# Fitting an antibody to archaeal SRP19

A serine on a short helix sits at the centre of this site, where the antibody's heavy and light chains meet. Around it lie basic and aromatic residues of the target, the archaeal signal recognition particle 19 kDa protein.

Target: MIPKSEGKVVVWPVYFDSRLPRSLGRKVPKSLAVENPRADEIAEVARELGLEPEIVRGKHYPSVWWEEYGGYVLVKKVAGKYQLLKLIAEKLVEKRRRSRE

Starting antibody Fv: VH: QVQLQQSGAELVRPGTSVKVSCKASGYTFTDFNIQWIKQRPGQGLEWIGVIKLLDDDSDYNANFKGKATLTADKSSSIVYMQLSSLTSDDSAVYFCARTSPASPRSFGYWGQGTTLTVSS VL: DVVMTQTPLSLPVSLGDQASISCSSSQSLLDSDGDNILHWYLQKPGQSPKLLIYKASNRDSGVPDRFSGSGSGTYFTLKISRVEAEDLGVYFCSQSLEDPFTFGGGTKLEIK

This is the structural model for those sequences.
């Protein structure tokens, strides 16, 4: 059960996982996804975007229970959920690209 | 115990629409997605799409975009598939299915199937 | 879309025979974790498909050990060491690595 957070949006790492098909939880195109995303790095990019992230640890996305992502992230609802996911995804891809360089 | 109970057989005319149901029980309804699969006689199995109940979202096989629409009633734990603009090519058995944590990535639970016959 | 090709289309056997069914895919089914995202189902007449093997080689709960799966990448095999009457029906391979999920055309296991 996901706790209710007024003015917050639940962001699951699975939304950005390029290893998984959309039918198992990915919400962004593979071009905007990364392998094995982590709740900590999603929180980092959300903080850079001014979204006031909070990590909720020890939680698993139900349909991929066996995957360990480090929990989920609550972010400030400053736009529609899909717009927020796109912003986070673009920053996450950029962060991963910089780390490889 | 997990069960997926589908609605009964349908006999419909071309050009109409039909709505097939899949009632889930034995688990928390929003914890798992419901998949839909079509089986025409002698033509094997074709994945139609998925409704993602935790996220109120659906994804479709391109071959079924505009043909199938997946919805749900969370209060009754029922998933619906509506098929529109029916033709004889839509005559098939339709299954709902769900993954299982014990067998990751595969469909461990299936409904009994709903036979749709489209006749002039 | 990933194309799944099964052979043979029909496999007549006597009870007690070994049976072998092949499945190939138009692209590798290995995921980044090294798992083969390939599954086997049995559909008996008038019934829904039932999972036998998931991720190429893992038997589902309650599936007898006479069923075994093997293979990697683009080529996979399901073997039944000693066919029993309850094993008769149509076998399907399936991939769930990529959307849309796709199935092989089926192999009918039947008595000679």
């Amino acid at each position: 059960m996901i706790p209710k957070s007024e003015g917050k949006v639940v962001v699951w790492p699975v939304y950005f996982d390029s290893r998984l098909p959309r039918s198992l939880g990915r919400k962004v195109p593979k071009s905007l996804a990364v392998e094995n995303p982590r709740a900590d790095e999603i929180a980092e990019v959300a903080r850079e975007l001014g979204l006031e992230p909070e990590i909720v640890r020890g939680k698993h996305y139900p349909s991929v229970w066996w995957e360990e992502y480090g929990g989920y992230v609550l972010v400030k609802k400053v736009a529609g959920k899909y717009q927020l996911l796109k912003l986070i995804a673009e920053k996450l891809v950029e962060k991963r690209r910089r780390s490889r360089e | 115990q997990v069960q997926l109970q589908q609605s009964g057989a349908e006999l419909v005319r071309p050009g109409t629409s039909v709505k097939v149901s899949c009632k889930a029980s034995g688990y928390t309804f929003t914890d798992f997605n419901i998949q839909w699969i079509k089986q025409r006689p002698g033509q094997g199995l074709e994945w139609i799409g998925v409704i993602k109940l935790l996220d109120d979202d659906s994804d479709y096989n391109a071959n079924f975009k505009g043909k199938a629409t997946l919805t749900a009633d969370k209060s009754s734990s029922i998933v619906y598939m509506q098929l529109s603009s029916l033709t004889s090519d839509d005559s098939a058995v339709y299954f709902c299915a769900r993954t299982s944590p014990a067998s990751p990535r595969s469909f461990g639970y299936w409904g009994q199937g709903t036979t749709l016959t489209v006749s002039s | 879309d990933v194309v799944m090709t099964q052979t043979p289309l029909s496999l007549p056997v006597s009870l007690g025979d070994q049976a072998s069914i092949s499945c190939s895919s138009s692209q590798s089914l290995l995921d980044s974790d090294g798992d083969n995202i390939l599954h086997w189902y049995l559909q008996k007449p008038g019934q829904s498909p039932k999972l036998l093997i998931y991720k190429a080689s893992n038997r589902d709960s309650g599936v007898p050990d006479r069923f075994s799966g093997s293979g990697s990448g683009t080529y996979f095999t399901l073997k039944i060491s000693r066919v029993e009457a309850e094993d008769l029906g149509v076998y399907f391979c399936s991939q769930s690595l990529e959307d849309p999920f796709t199935f092989g055309g089926g192999t009918k296991l039947e008595i000679k």

All structures and outcomes here are computed, with nothing measured. Numbering runs sequentially along each chain. Antibody residues are marked heavy or light, and unmarked residues belong to the target. Each step modifies the parent, the best design so far.

## 1. Heavy 52

Does arginine in place of heavy Lys52 give the target a stronger partner than the parent?

Result: No, an equivalent one is predicted. Both side chains hydrogen-bond to the backbone of Arg22, though arginine also brings its positive charge near Lys27. The parent stays.

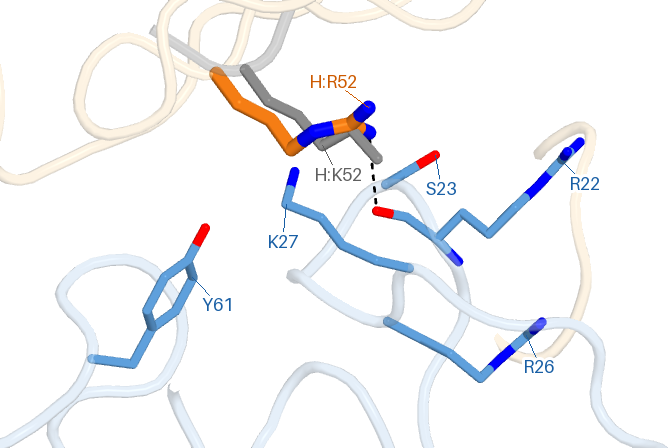
Arginine in place of heavy Lys52 near Arg22 and Lys27, with the old side chain gray, the new one orange and target residues blue. In every panel, a dashed line is a polar contact in that particular model; some don't hold up in repeat predictions, and the text doesn't count them.

## 2. Heavy 55, 59 and 105

How do glutamate in place of heavy Asp55, arginine in place of heavy Asp59 and tyrosine in place of heavy Arg105 change affinity?

Result: They are predicted to lower it sharply. In the parent, heavy Asp55 hydrogen-bonds to Tyr15 and Tyr61, heavy Asp59 lies against Arg22, and heavy Arg105 touches Leu24. The variant has no reliable pose, and the replacements cannot be judged separately.

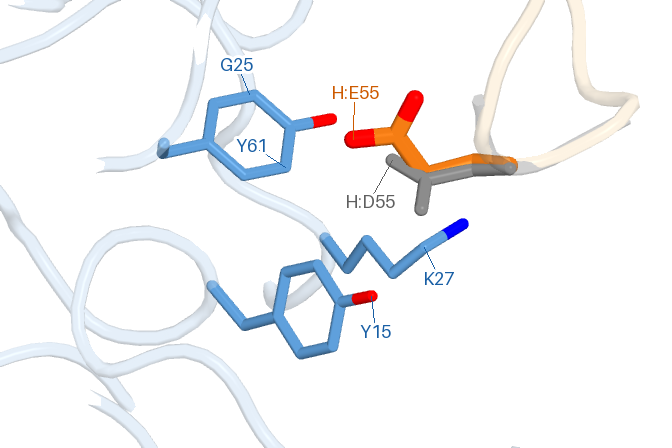
Glutamate in place of heavy Asp55, laid onto the parent's pose, near Tyr15, Lys27 and Tyr61.

## 3. Heavy 50, 57 and 105

Is the variant with asparagine in place of heavy Val50 and tryptophan in place of both heavy Asp57 and heavy Arg105 a gain or a loss?

Result: A large predicted loss. No dependable pose emerges. Giving up the valine's packing against Ser23 or the aspartate's salt bridge to Lys27 could contribute.

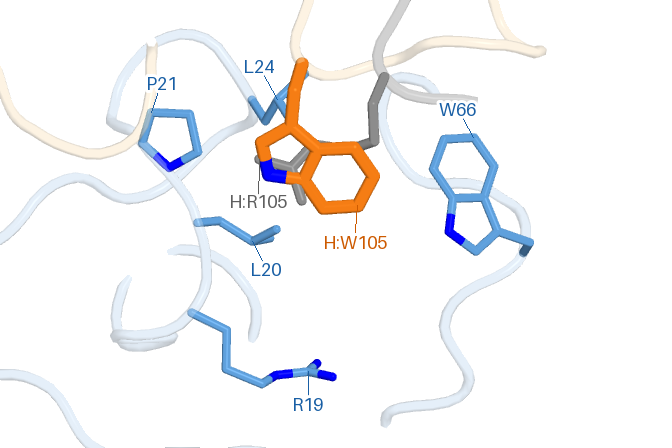
Tryptophan in place of heavy Arg105, near Leu20, Pro21, Leu24 and Trp66.

## 4. Heavy 31 and 52, light 33

Do leucine in place of heavy Asp31, arginine in place of heavy Lys52 and glutamate in place of light Asp33 make a stronger partner?

Result: No, a weaker one is predicted, with an uncertain pose. The arginine is neutral alone, so suspicion falls on the combination or on the other sites: heavy Asp31 rests on Pro62, and light Asp33 pairs with Arg19 close to Glu67.

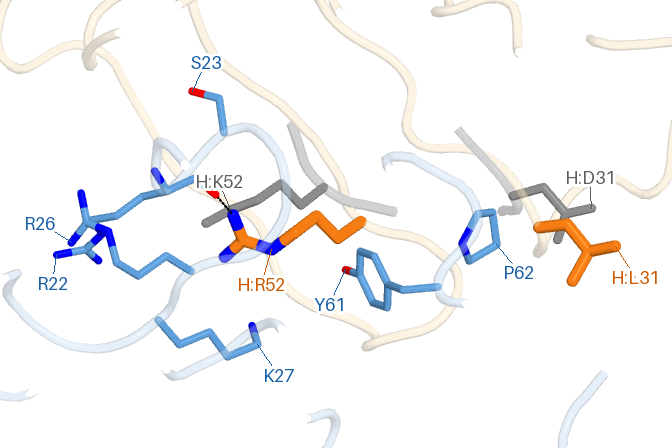
Arginine in place of heavy Lys52 and leucine in place of heavy Asp31, with Arg22, Lys27 and Pro62.

## 5. Heavy 105, light 96 and 97

How do serine in place of heavy Arg105, tyrosine in place of light Ser96 and valine in place of light Leu97 affect binding?

Result: Predicted affinity falls steeply, and the variant cannot be placed with confidence. Both original light residues only graze Pro21. Tyrosine may crowd that spot, or serine may be too short to reach Leu24.

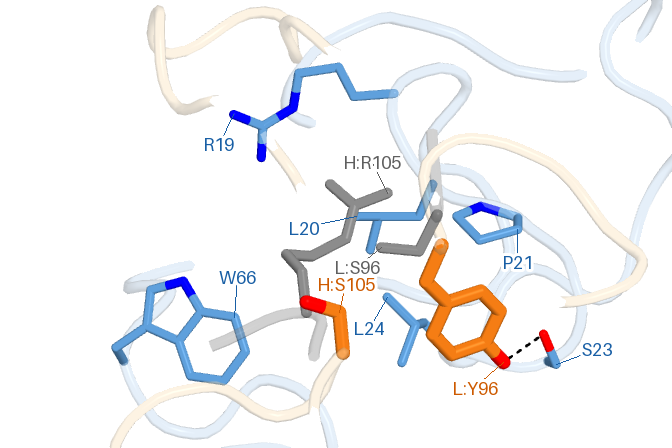
Serine in place of heavy Arg105 and tyrosine in place of light Ser96, near Pro21 and Leu24.

## 6. Heavy 105

Is tryptophan in place of heavy Arg105, on its own, a gain or a loss?

Result: Seemingly neither; the prediction is a wash. Arginine touches Leu24, while the broad indole also covers Leu20, Pro21 and Trp66. It fits this nonpolar patch, but the wider contact brings no clear benefit here, so the parent stays.

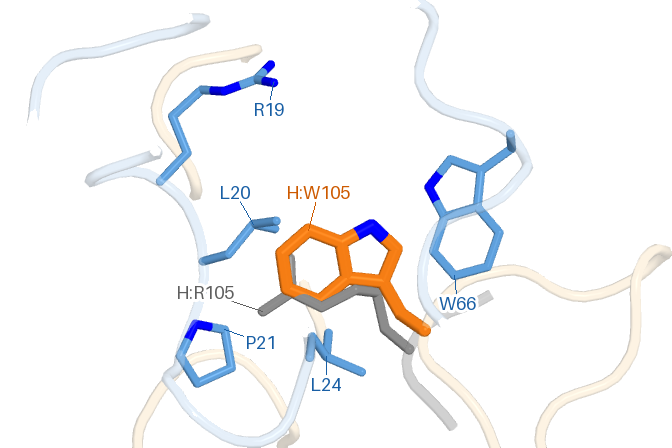
Tryptophan in place of heavy Arg105, beside Leu20, Pro21, Leu24 and Trp66.

## 7. Heavy 33

Does proline in place of heavy Asn33 give the target a stronger partner?

Result: No, the computed binding is equivalent. A hydrogen bond to the backbone of Ser23 gives way to packing against Ser63, apparently an even trade. The asparagine stays.

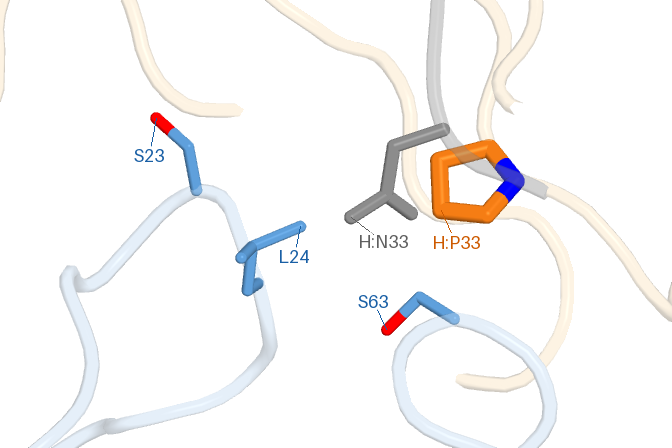
Proline in place of heavy Asn33, near Ser23 and Ser63.

## 8. Heavy 54

How does arginine in place of heavy Leu54 change affinity?

Result: It is expected to lower it, and the pose becomes unreliable. Leucine lies against Tyr61 and Pro62, whose rings probably suit a nonpolar neighbour better than a charged one.

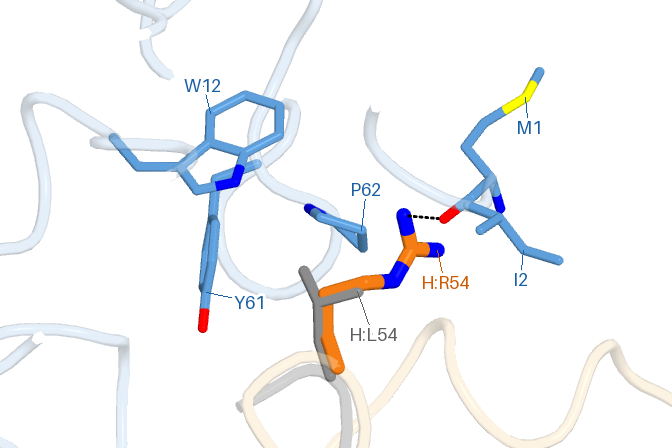
Arginine in place of heavy Leu54, near Trp12, Tyr61 and Pro62.

## 9. Heavy 52

Is aspartate in place of heavy Lys52 a gain or a loss?

Result: A predicted loss, with no settled pose. Aspartate cannot donate lysine's hydrogen bond to the Arg22 backbone and offers little packing surface instead. It may also add too much negative charge beside heavy Asp55 and heavy Asp57.

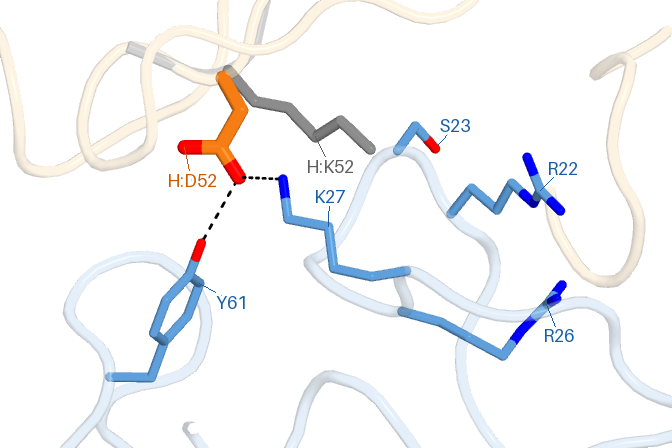
Aspartate in place of heavy Lys52, near Arg22, Arg26 and Lys27.

## 10. Heavy 31, light 97 and 99

Do lysine in place of heavy Asp31, serine in place of light Leu97 and tryptophan in place of light Asp99 make a stronger partner?

Result: No, a far weaker one is predicted, without a trustworthy pose. Light Asp99 nestles against Pro21 and hydrogen-bonds to Ser23 and the Arg22 backbone. A bulky indole is unlikely to preserve this arrangement, though the other replacements may share the blame.

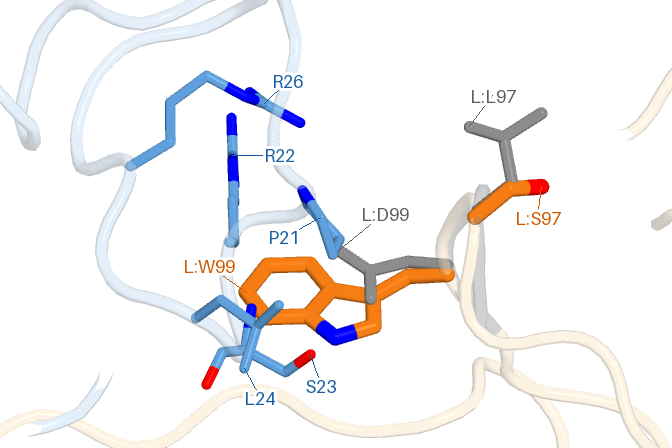
Tryptophan in place of light Asp99 and serine in place of light Leu97, laid onto the parent's pose, near Pro21, Arg22 and Ser23.

## 11. Heavy 54

How does phenylalanine in place of heavy Leu54 change affinity?

Result: Predicted affinity is about unchanged. The ring keeps the contacts with Tyr61 and Pro62 and reaches Ile2 and Trp12, while heavy Trp47 loses touch with Ser23. Either nonpolar residue seems acceptable, and leucine stays.

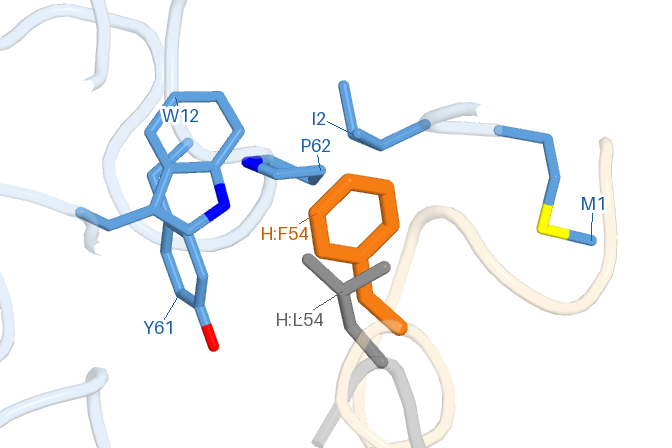
Phenylalanine in place of heavy Leu54, near Ile2, Trp12, Tyr61 and Pro62.

## 12. Heavy 31 and 52, light 31

Is the variant with serine in place of heavy Asp31, phenylalanine in place of heavy Lys52 and histidine in place of light Asp31 a gain or a loss?

Result: A predicted gain, and it becomes the parent. Phenylalanine trades the Arg22 backbone bond for packing on Ser23 and Gly25. Histidine hydrogen-bonds to the Arg19 backbone, where aspartate has no lasting contact, and serine only brushes Pro62.

Elsewhere, light Asp99 gains a bond to the Ser23 backbone and heavy Asp55 stops packing against Lys27. Light Asp33 loses both its Arg19 salt bridge and its unfavourable closeness to Glu67. No single replacement can claim the credit.

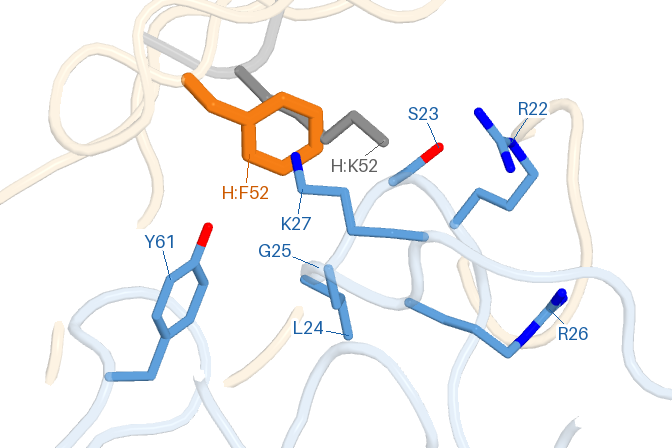
Phenylalanine in place of heavy Lys52, near Arg22, Ser23 and Gly25.

## 13. Heavy 55

Does phenylalanine in place of heavy Asp55 give the target a stronger partner?

Result: No, a much weaker one is predicted, and no convincing pose remains. The parent's carboxylate hydrogen-bonds to Tyr15 and Tyr61 and forms a salt bridge with Lys27. A phenyl ring can do neither, which probably explains the drop.

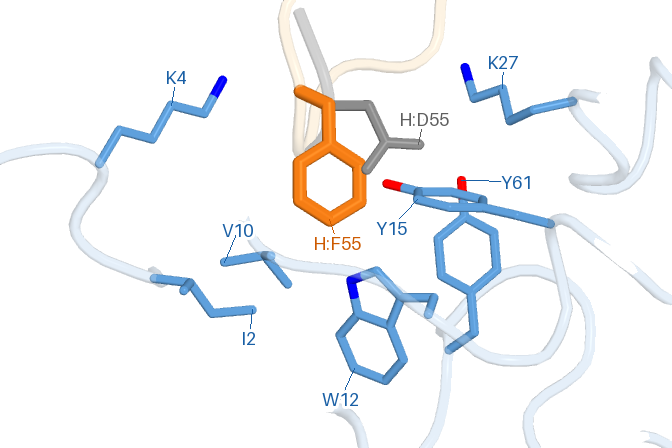
Phenylalanine in place of heavy Asp55, near Tyr15, Lys27 and Tyr61.

## 14. Heavy 105, light 33

How do tryptophan in place of heavy Arg105 and serine in place of light Asp33 change affinity?

Result: They are predicted to raise it, and both carry forward. Tryptophan adds Leu20 and Pro21 to the arginine's contacts with Leu24 and Trp66. Neither residue at light 33 touches the target steadily. Since tryptophan alone is neutral in step 6, the gain may depend on the serine or on the changed parent; the contacts do not say which.

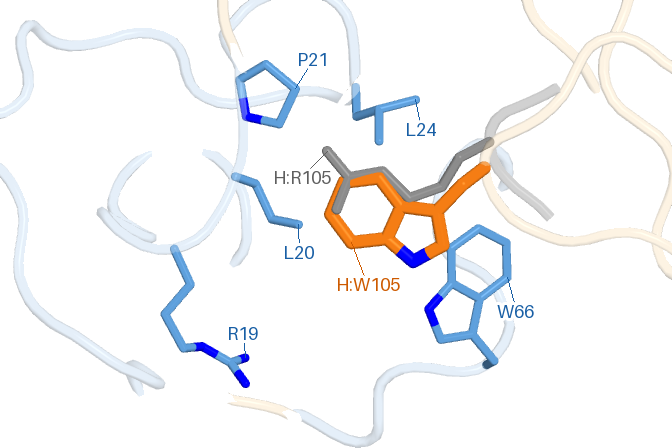
Tryptophan in place of heavy Arg105, with Leu20, Pro21, Leu24 and Trp66.

## 15. Heavy 55 and 59

Is the variant with methionine in place of heavy Asp55 and valine in place of heavy Asp59 a gain or a loss?

Result: A large predicted loss. Methionine touches Tyr15 and Lys81, bonding to the latter through backbone, but forfeits the tyrosine hydrogen bonds and the Lys27 salt bridge. Valine reduces a salt bridge with Arg22 to simple packing. Heavy residues 31 to 33 gain contacts with Pro62 or Ser63 as heavy Leu54 leaves Pro62, which apparently cannot make up for the missing carboxylates.

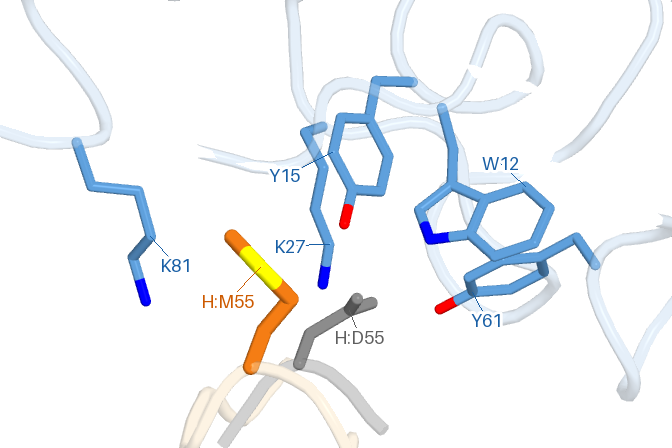
Methionine in place of heavy Asp55, near Tyr15, Lys27, Tyr61 and Lys81.

## 16. Heavy 99

Does isoleucine in place of heavy Thr99 give the target a stronger partner?

Result: Yes, a stronger one is predicted, and it is kept. Threonine has no steady contact, and isoleucine only skims Leu24 and Ser63. It may fill a small gap or steady its own loop, but such light contact hardly explains the gain.

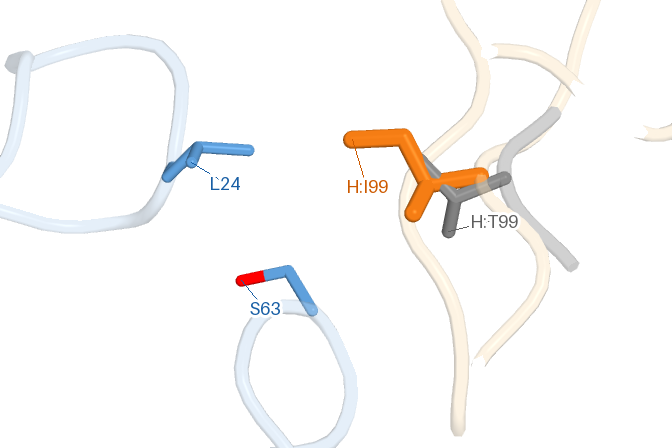
Isoleucine in place of heavy Thr99, near Leu24 and Ser63.

## What the target wants

The best design combines the replacements of steps 12, 14 and 16. It is predicted to bind far better than the start, with moderate confidence in its interface.

Final design: VH: QVQLQQSGAELVRPGTSVKVSCKASGYTFTSFNIQWIKQRPGQGLEWIGVIFLLDDDSDYNANFKGKATLTADKSSSIVYMQLSSLTSDDSAVYFCARISPASPWSFGYWGQGTTLTVSS VL: DVVMTQTPLSLPVSLGDQASISCSSSQSLLHSSGDNILHWYLQKPGQSPKLLIYKASNRDSGVPDRFSGSGSGTYFTLKISRVEAEDLGVYFCSQSLEDPFTFGGGTKLEIK

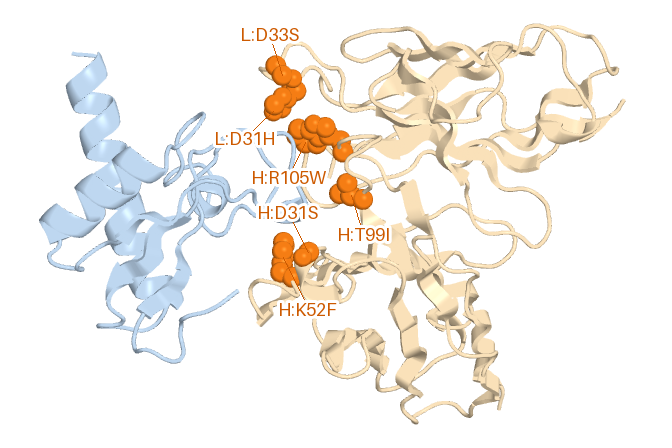
The final complex, with the target pale blue, the binder pale orange and side chains that differ from the start as orange spheres.

The predictions favor aspartates facing the target's basic and hydroxyl groups. The clearest case is heavy Asp55, between Tyr15, Tyr61 and Lys27. Heavy Asp57 pairs with Lys27, heavy Asp59 with Arg22, and light Asp99 holds Ser23 and Arg26, though these three are only ever replaced in combinations.

They also favor nonpolar packing around the short helix: heavy Phe52 over Ser23 and Gly25, heavy Trp105 across Leu20, Pro21, Leu24 and Trp66, and heavy Ile99 near Leu24. Light His31 adds a bond to the Arg19 backbone. Of these, only the isoleucine shows a gain alone. Heavy 54 suits leucine or phenylalanine against Tyr61 and Pro62.

The predictions argue against nonpolar side chains at heavy 55, arginine at heavy 54 and aspartate at heavy 52, and less certainly against bulk at light 99.